The target was a bacterial carrier domain-containing protein.

Target sequence: MDDIYSNLLIIFSKVLKDENIELLPETTADDINGWDSLTNIRILVTIESEFNIKFNADEVSELKNIGELVENIKNKLN

Starting minibinder sequence: SSEEERAEWLINLLRAFAEEGEPDSADPILFLLRQAAEESPEVEEEALEALREMPREQVEAILELAEEDPDVPPSAKKFLRKFAAQ

Predicted starting complex, target first:
């Protein structure tokens, strides 16, 4: 779990070009400057590469917060 | 319908990346093409048609990545090869 959050923080910081990001389970796009529909896709693409997983279309459109994203990643790694 | 809304959402995002004209939009575009193909052959065809206005340099960058990616649908690779050859 900590490794996933740490990797996500690196990915978010790099894609959004913001080193002051805080990722908590309840964090949403409204909480993070620059996290919009386009940067969301770039983040998801980077996650696929770094974790070697694949998202499907309904997952892309329906994840609400970082906690749900982390759980989705964990499920795909198992 | 949620399927129609998701398809429209995918196409709009793909069009937005194509309009940016940046080489680093290639991975997002390929990601969205895979999502469109998972929706239906019709959604994939619409997504591919939206790419026809891209600059040639962007098409070439996308094709280079697509050829090495087994998750890119064969139909999308065929379309991109034809487009790059124009």
């Amino acid at each position: 779990m900590d490794d996933i959050y740490s990797n996500l923080l690196i990915i978010f910081s790099k894609v959004l070009k913001d080193e002051n990001i805080e990722l908590l389970p309840e964090t949403t796009a409204d909480d993070i400057n620059g996290w919009d529909s386009l940067t969301n896709i770039r983040i998801l693409v980077t996650i696929e590469s770094e974790f070697n997983i694949k998202f499907n279309a309904d997952e892309v459109s329906e994840l609400k917060n970082i906690g749900e994203l982390v759980e989705n990643i964990k499920n795909k790694l198992n | 319908s949620s399927e129609e809304e998701r398809a429209e959402w995918l196409i709009n995002l793909l069009r937005a990346f194509a309009e940016e004209g940046e080489p680093d939009s290639a991975d997002p575009i390929l990601f969205l093409l895979r999502q469109a193909a998972e929706e239906s052959p019709e959604v994939e065809e619409e997504a591919l048609e939206a790419l026809r206005e891209m600059p040639r340099e962007q098409v070439e960058a996308i094709l280079e990545l697509a050829e090495e990616d087994p998750d890119v649908p064969p139909s999308a690779k065929k379309f991109l090869r034809k487009f790059a050859a124009q």

All structures and effects reported here were computed, not measured, with each effect based on how a prediction model rated the interface.

The first step applied E20K+P28L+E39D to the starting design, and the modelled interaction got much weaker. Glu20, in the binder's first helix, had formed a salt bridge with target Arg42, which the positively charged lysine could not replace. In the second helix, Leu28 reached target Ile41 and Val45 as well as Arg42, but binder Asp24 lost its backbone hydrogen bond to that arginine. Disruption around Arg42 probably outweighed the added packing, and the substitutions were dropped.

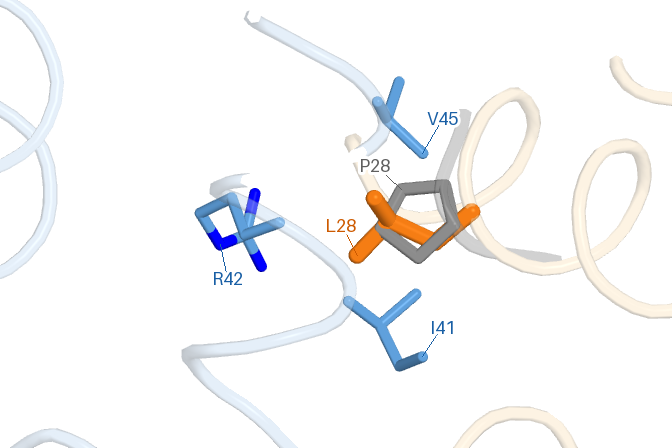
P28L is shown with the old side chain in gray, the new one in orange, and target Ile41, Arg42 and Val45 in blue. The close-ups each come from a single predicted structure, whose polar contacts are dashed; a bond that most other predictions lack is treated as absent in the text.

For W9L+R34Y+E38T, the predicted effect was strongly negative. Binder Trp9 had rested against target Val60 and Ser61, whereas leucine found no stable partner, and neither did Thr38. Binder Arg34 had made a salt bridge to target Glu48 and a hydrogen bond to the Phe55 backbone, but tyrosine only grazed Lys54 and Phe55. Losing these polar links was a plausible cause, although the step did not isolate it.

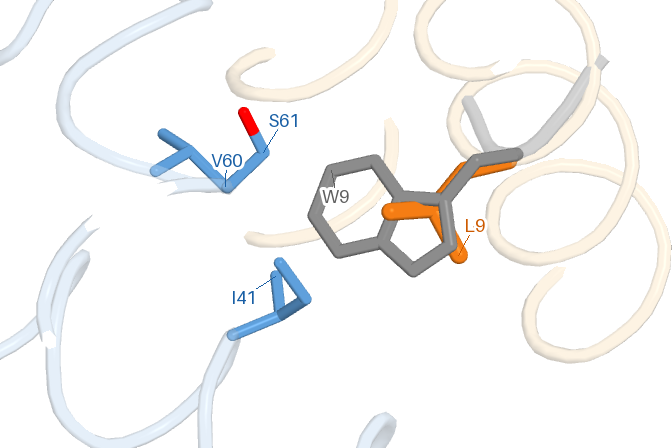
W9L is shown beside target Ile41, Val60 and Ser61.

The combination F17A+P28L+E38V ranked far lower than the starting design. The ring of binder Phe17 had covered target Leu38, Ile41 and Arg42, and alanine was too short to do so. Leu28 lay against target Ile41 and Arg42, while binder Asp24 and Ser25 lost their hydrogen bonds to the arginine. This site appeared to suffer in both its nonpolar packing and its polar bonding.

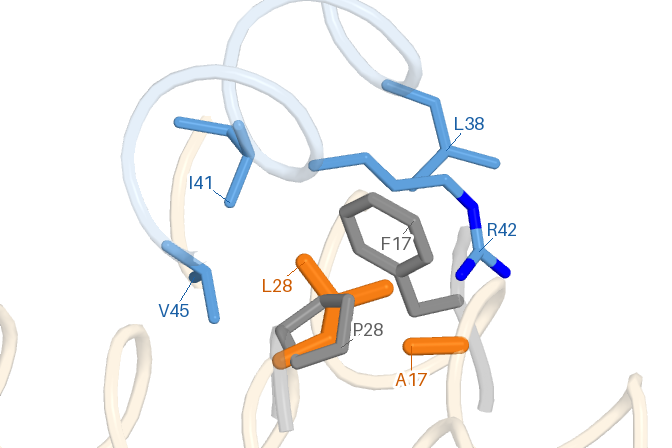
P28L and F17A are shown with target Leu38, Ile41, Arg42 and Val45.

Next, R6M+I29V+K78R was computed to be unfavorable. Of these binder positions, only 6, in the first helix, touched the target. Arginine had lain against target Ala57 and Asp58, whereas methionine met Ala57 and Ser61. A positive charge may have suited the acidic Asp58 better, though indirect effects of the other two substitutions could not be excluded.

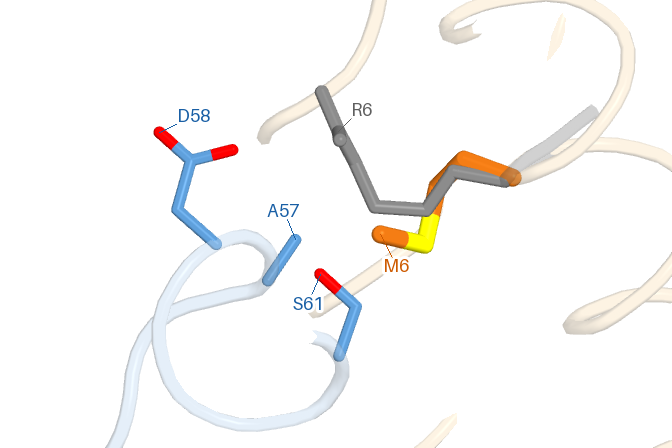
R6M is shown near target Ala57, Asp58 and Ser61.

E22I+L32G+E38D was expected to reduce affinity greatly, and the binder could no longer be placed reliably on the target. Binder Leu32 had touched target Ile41, while Glu38 had made only glancing contact and the loop residue Glu22 none. Glycine removed a hydrophobic side chain and, being a poor helix former, may also have loosened the second helix.

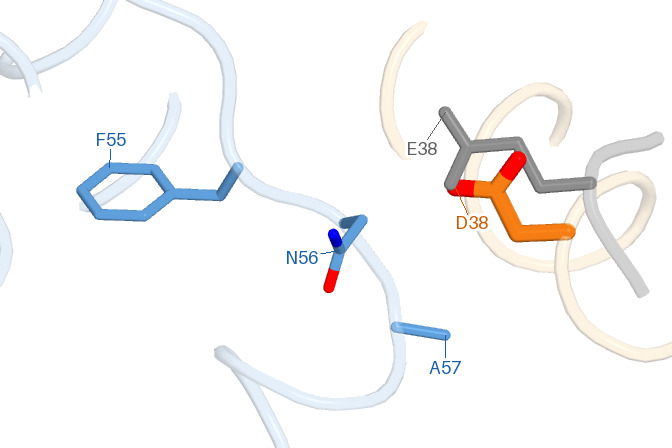
E38D is shown with target Phe55, Asn56 and Ala57.

With F17Y+R34E+E38P, the modelled interaction again got much weaker, leaving no dependable arrangement from which to read new contacts. Reversing the charge of binder Arg34 would have set an acid opposite its former partner, target Glu48, and proline at binder position 38 could have distorted the helix. Neither effect could be separated from that of the tyrosine. The starting design remained the best design so far.

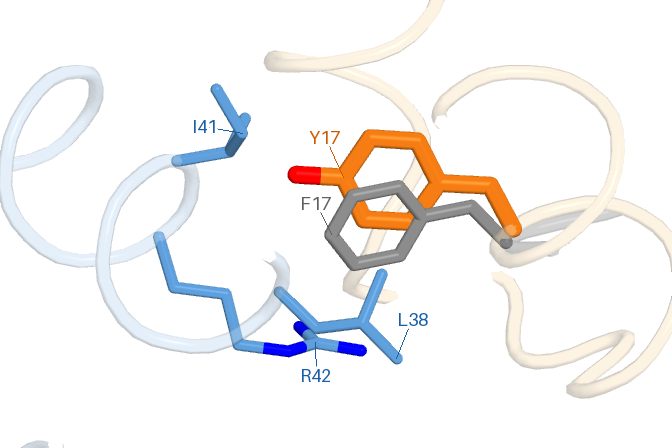
F17Y, laid onto the earlier design's pose, is shown with target Leu38, Ile41 and Arg42.

The single substitution L10F had a positive predicted effect. Leu10, in the binder's first helix, had made no lasting contact with the target, but phenylalanine reached target Ala57 and Val60. The larger ring presumably covered a nonpolar patch that leucine could not, more than repaying the loss of packing between binder Gln35 and target Ala57. L10F was carried forward.

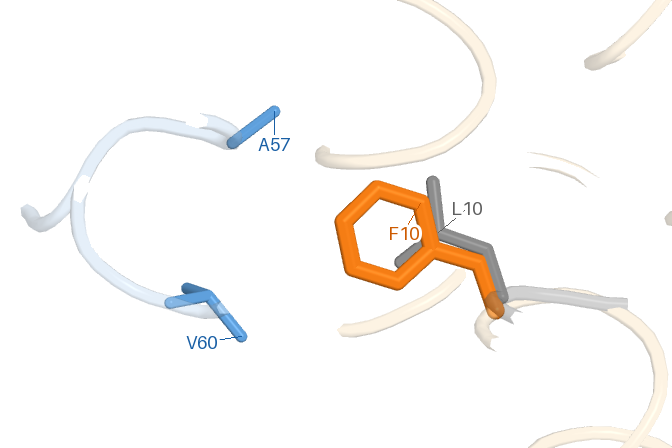
L10F is shown beside target Ala57 and Val60.

F10L+P28A+S75G ranked lower than this new best design so far. Restoring leucine gave up the ring's contacts with target Ala57 and Val60, consistent with the preceding step. Binder Pro28 had leaned on target Arg42, whereas alanine only brushed Ile41 and Val45, which may have added to the cost. Binder position 75 stayed out of contact.

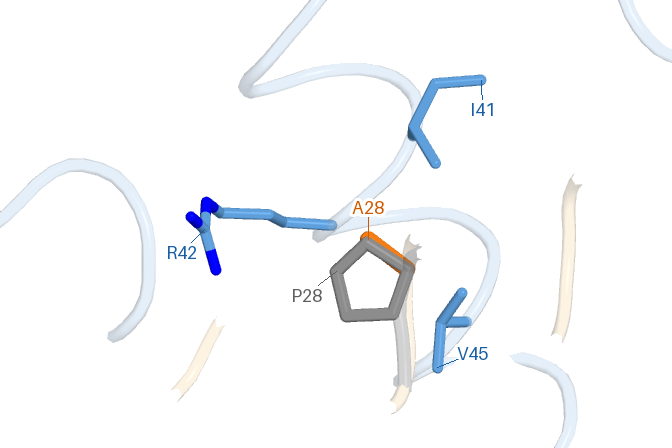
P28A is shown with target Ile41, Arg42 and Val45.

R6M was then made alone and was computed to be unfavorable. In the Phe10 design, binder Arg6 had touched target Ala57, Asp58 and Ser61 and formed a salt bridge with Asp58. Methionine kept only the Ser61 contact. Binder Phe10 also lost its hold on target Ala57 and Val60, and binder Glu39 came close to the like-charged target Asp58. The arginine therefore seemed both to balance charge and to support neighboring packing, and it was retained.

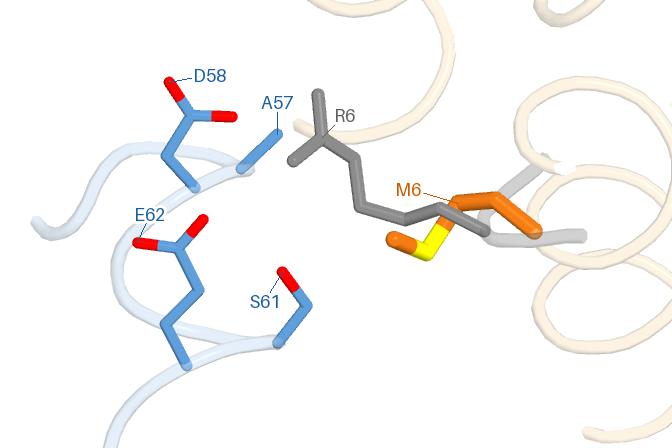
R6M is shown with target Ala57, Asp58, Ser61 and Glu62.

The predicted effect of W9F+D27T+L32W was strongly negative, and the binder's position became uncertain. Binder Leu32 had sat against target Ile41, where tryptophan may have been too bulky. Together with the earlier glycine variant, this suggested a need for a medium-sized side chain, although both variants carried other substitutions.

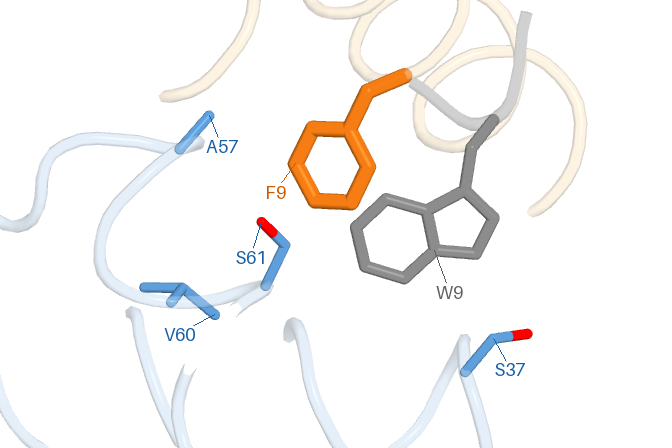
W9F is shown near target Ser37, Ala57, Val60 and Ser61.

W9D+F17Y+E38Q left the modelled interaction essentially unchanged. Binder Tyr17 preserved the packing of phenylalanine and added a hydrogen bond to the backbone of target Leu38. Binder Gln38, like the glutamate before it, touched target Asn56 and bonded to the Ala57 backbone. Against this, the tryptophan's contacts disappeared, as did the salt bridge from binder Arg6 to target Asp58. Gains and losses may have cancelled, and the set was not kept.

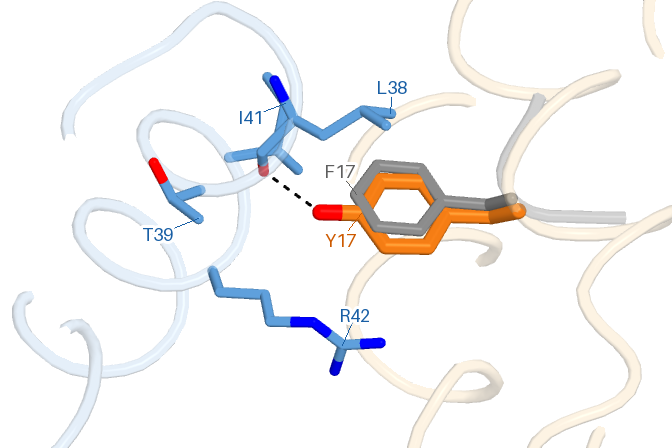
F17Y is shown with target Leu38, Thr39, Ile41 and Arg42.

The next step, E5R+W9S+Q35M, was expected to enhance affinity. Gln35, in the binder's second helix, had hydrogen bonded to the backbone of target Phe55 and Ala57 and touched Val60. Methionine gave up those bonds and lay along Asn56, Ala57 and Val60. Neither binder Arg5 nor Ser9 held a steady contact, so the tryptophan was evidently dispensable here. A flexible nonpolar side chain plausibly suited the patch shared with binder Phe10, but its contribution was not isolated. All three substitutions were carried forward.

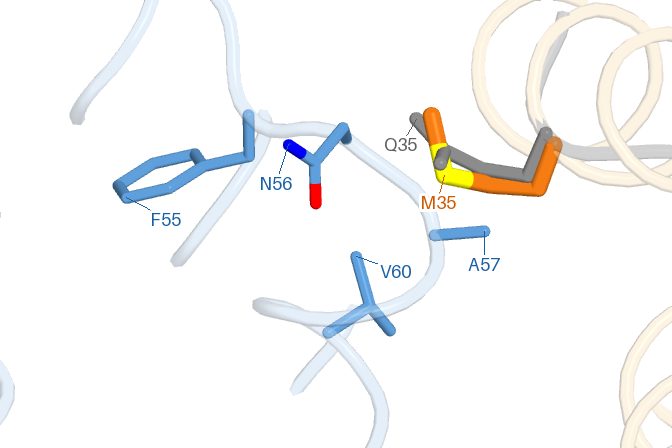
Q35M is shown beside target Phe55, Asn56, Ala57 and Val60.

L13I+F17W+D24E ranked far lower than the best design so far. Binder Ile13 lost leucine's contact with target Ile41, Trp17 no longer touched target Arg42, and Glu24 kept the salt bridge to that arginine but not the backbone hydrogen bond. Binder Glu20, Ser25 and Pro28 also let go of it. Since each substitution preserved chemical class, the result suggested that the pocket around target Arg42 depended on precise shape.

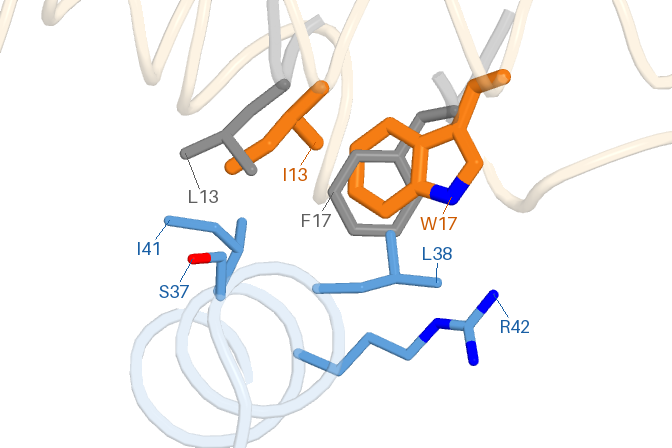
F17W and L13I are shown with target Ser37, Leu38, Ile41 and Arg42.

E20R+L32R+E39R was computed to be highly unfavorable, and no trustworthy complex emerged. The earlier contacts offered two likely reasons. Arginine at binder position 20 would have replaced attraction to target Arg42 with repulsion, and arginine at binder position 32 would have pressed a charge against the hydrophobic target Ile41.

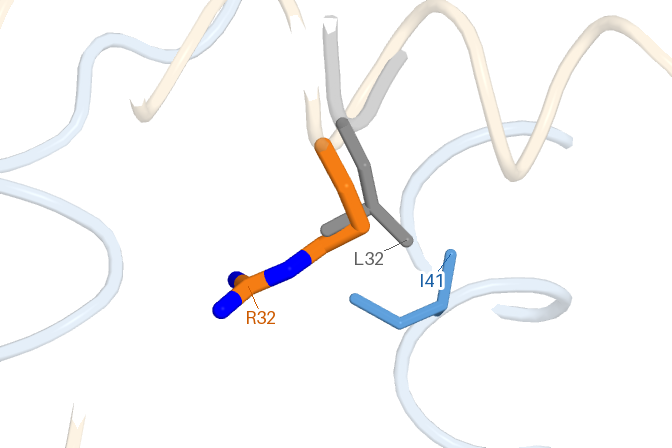
L32R is shown beside target Ile41.

The predicted effect of S2R+R52K+M54V was about neutral. None of these binder residues, in the first helix, the third helix and a loop, engaged the target before or after. Elsewhere, binder Phe31 gained contact with target Phe55, and binder Asp69 formed a salt bridge with target Lys54, without evident benefit. The substitutions were not adopted.

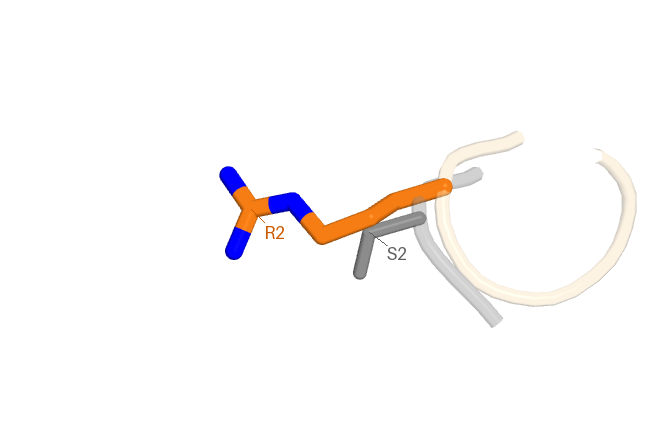
S2R is shown with no target residue close enough to be drawn.

With L51I+E60R+D71S, the modelled interaction got stronger. The binder's loop residue Asp71 had formed a salt bridge with target Lys54. Serine scarcely reached that lysine, and binder Asp69 took over the pairing, while binder Phe31 gained contact with target Phe55. Positions 51 and 60, in the binder's third and fourth helices, stayed off the interface. Both new contacts had also appeared in the preceding, neutral step, so they did not by themselves explain the gain. All three substitutions were kept.

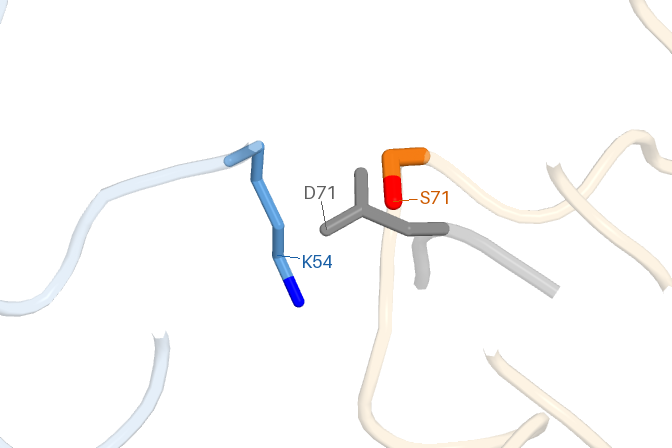
D71S is shown beside target Lys54.

F17V+E38Y+D69H was expected to reduce affinity sharply. Binder Val17 only skimmed target Leu38, where phenylalanine had spanned Leu38, Ile41 and Arg42. Binder Tyr38 stayed against target Asn56 and Ala57 but lost the hydrogen bond to the Ala57 backbone, and His69 gave up the salt bridge to target Lys54. Any of these losses could have mattered, though the first echoed the earlier alanine variant at position 17.

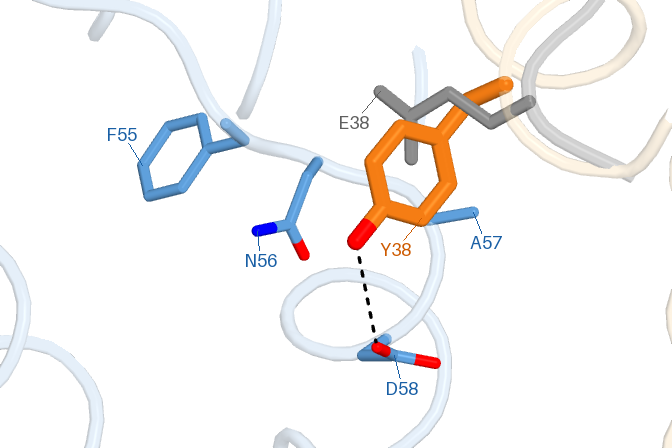
E38Y is shown with target Phe55, Asn56, Ala57 and Asp58.

R34W, made alone, ranked far lower, and the binder had no well-defined placement on the target. Binder Arg34 had paired with target Glu48 and hydrogen bonded to the Phe55 backbone, despite the nearby positive charge of target Lys54. A bulky, neutral indole presumably could not reproduce that combination of reach and charge. Arginine was retained.

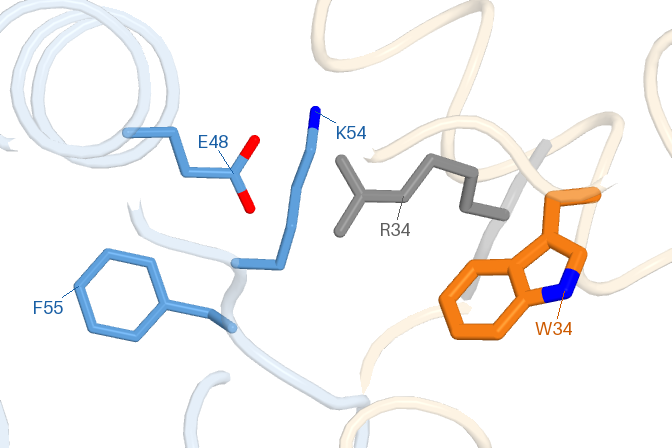
R34W, laid onto the earlier design's pose, is shown with target Glu48, Lys54 and Phe55.

The best design overall thus carried E5R+W9S+L10F+Q35M+L51I+E60R+D71S. It ranked far higher than the starting design, and its interface was predicted with confidence.

Final sequence: SSEERRAESFINLLRAFAEEGEPDSADPILFLLRMAAEESPEVEEEALEAIREMPREQVRAILELAEEDPSVPPSAKKFLRKFAAQ

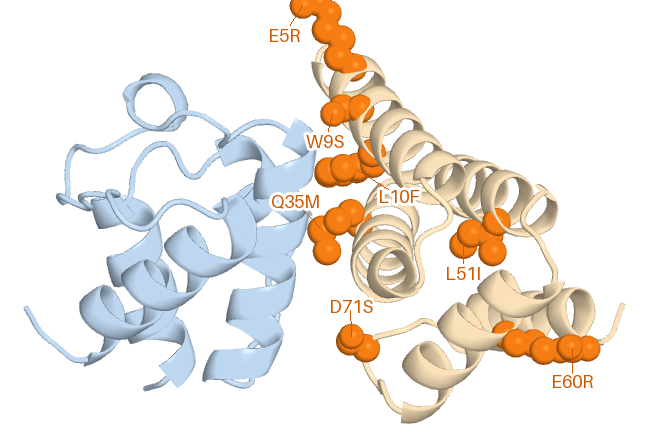
The whole final complex is shown with the target in pale blue, the binder in pale orange, and the side chains that differ from the start as orange spheres.

For this target, the predictions favored a binder with two helices presenting a closely fitted nonpolar face. Binder Leu13, Phe17, Phe31 and Leu32 covered the target surface around Leu38, Ile41 and Val45, while binder Phe10 and Met35 covered target Ala57 and Val60. The benefit of phenylalanine over leucine at position 10 was seen in isolation. Grouped substitutions suggested phenylalanine or tyrosine at 17, leucine at 32 and methionine at 35, with no need for tryptophan at 9 once Phe10 was present.

Around that face, the predictions favored complementary charges. Binder Glu20, Asp24 and Ser25 held target Arg42, with binder Pro28 alongside. Arginines at binder positions 6 and 34 paired with target Asp58 and Glu48, respectively, and each was supported by a single substitution. An acidic loop residue met target Lys54, and glutamate or glutamine at binder position 38 bonded to the backbone of target Ala57.

The predictions argued against replacing either arginine. With less certainty, because the substitutions came in groups, they also disfavored a positive charge at binder position 20, a small residue or tryptophan at 17, replacement of Pro28, and glycine, tryptophan or arginine at 32. Near target Arg42, even a set of conservative substitutions was computed to be costly.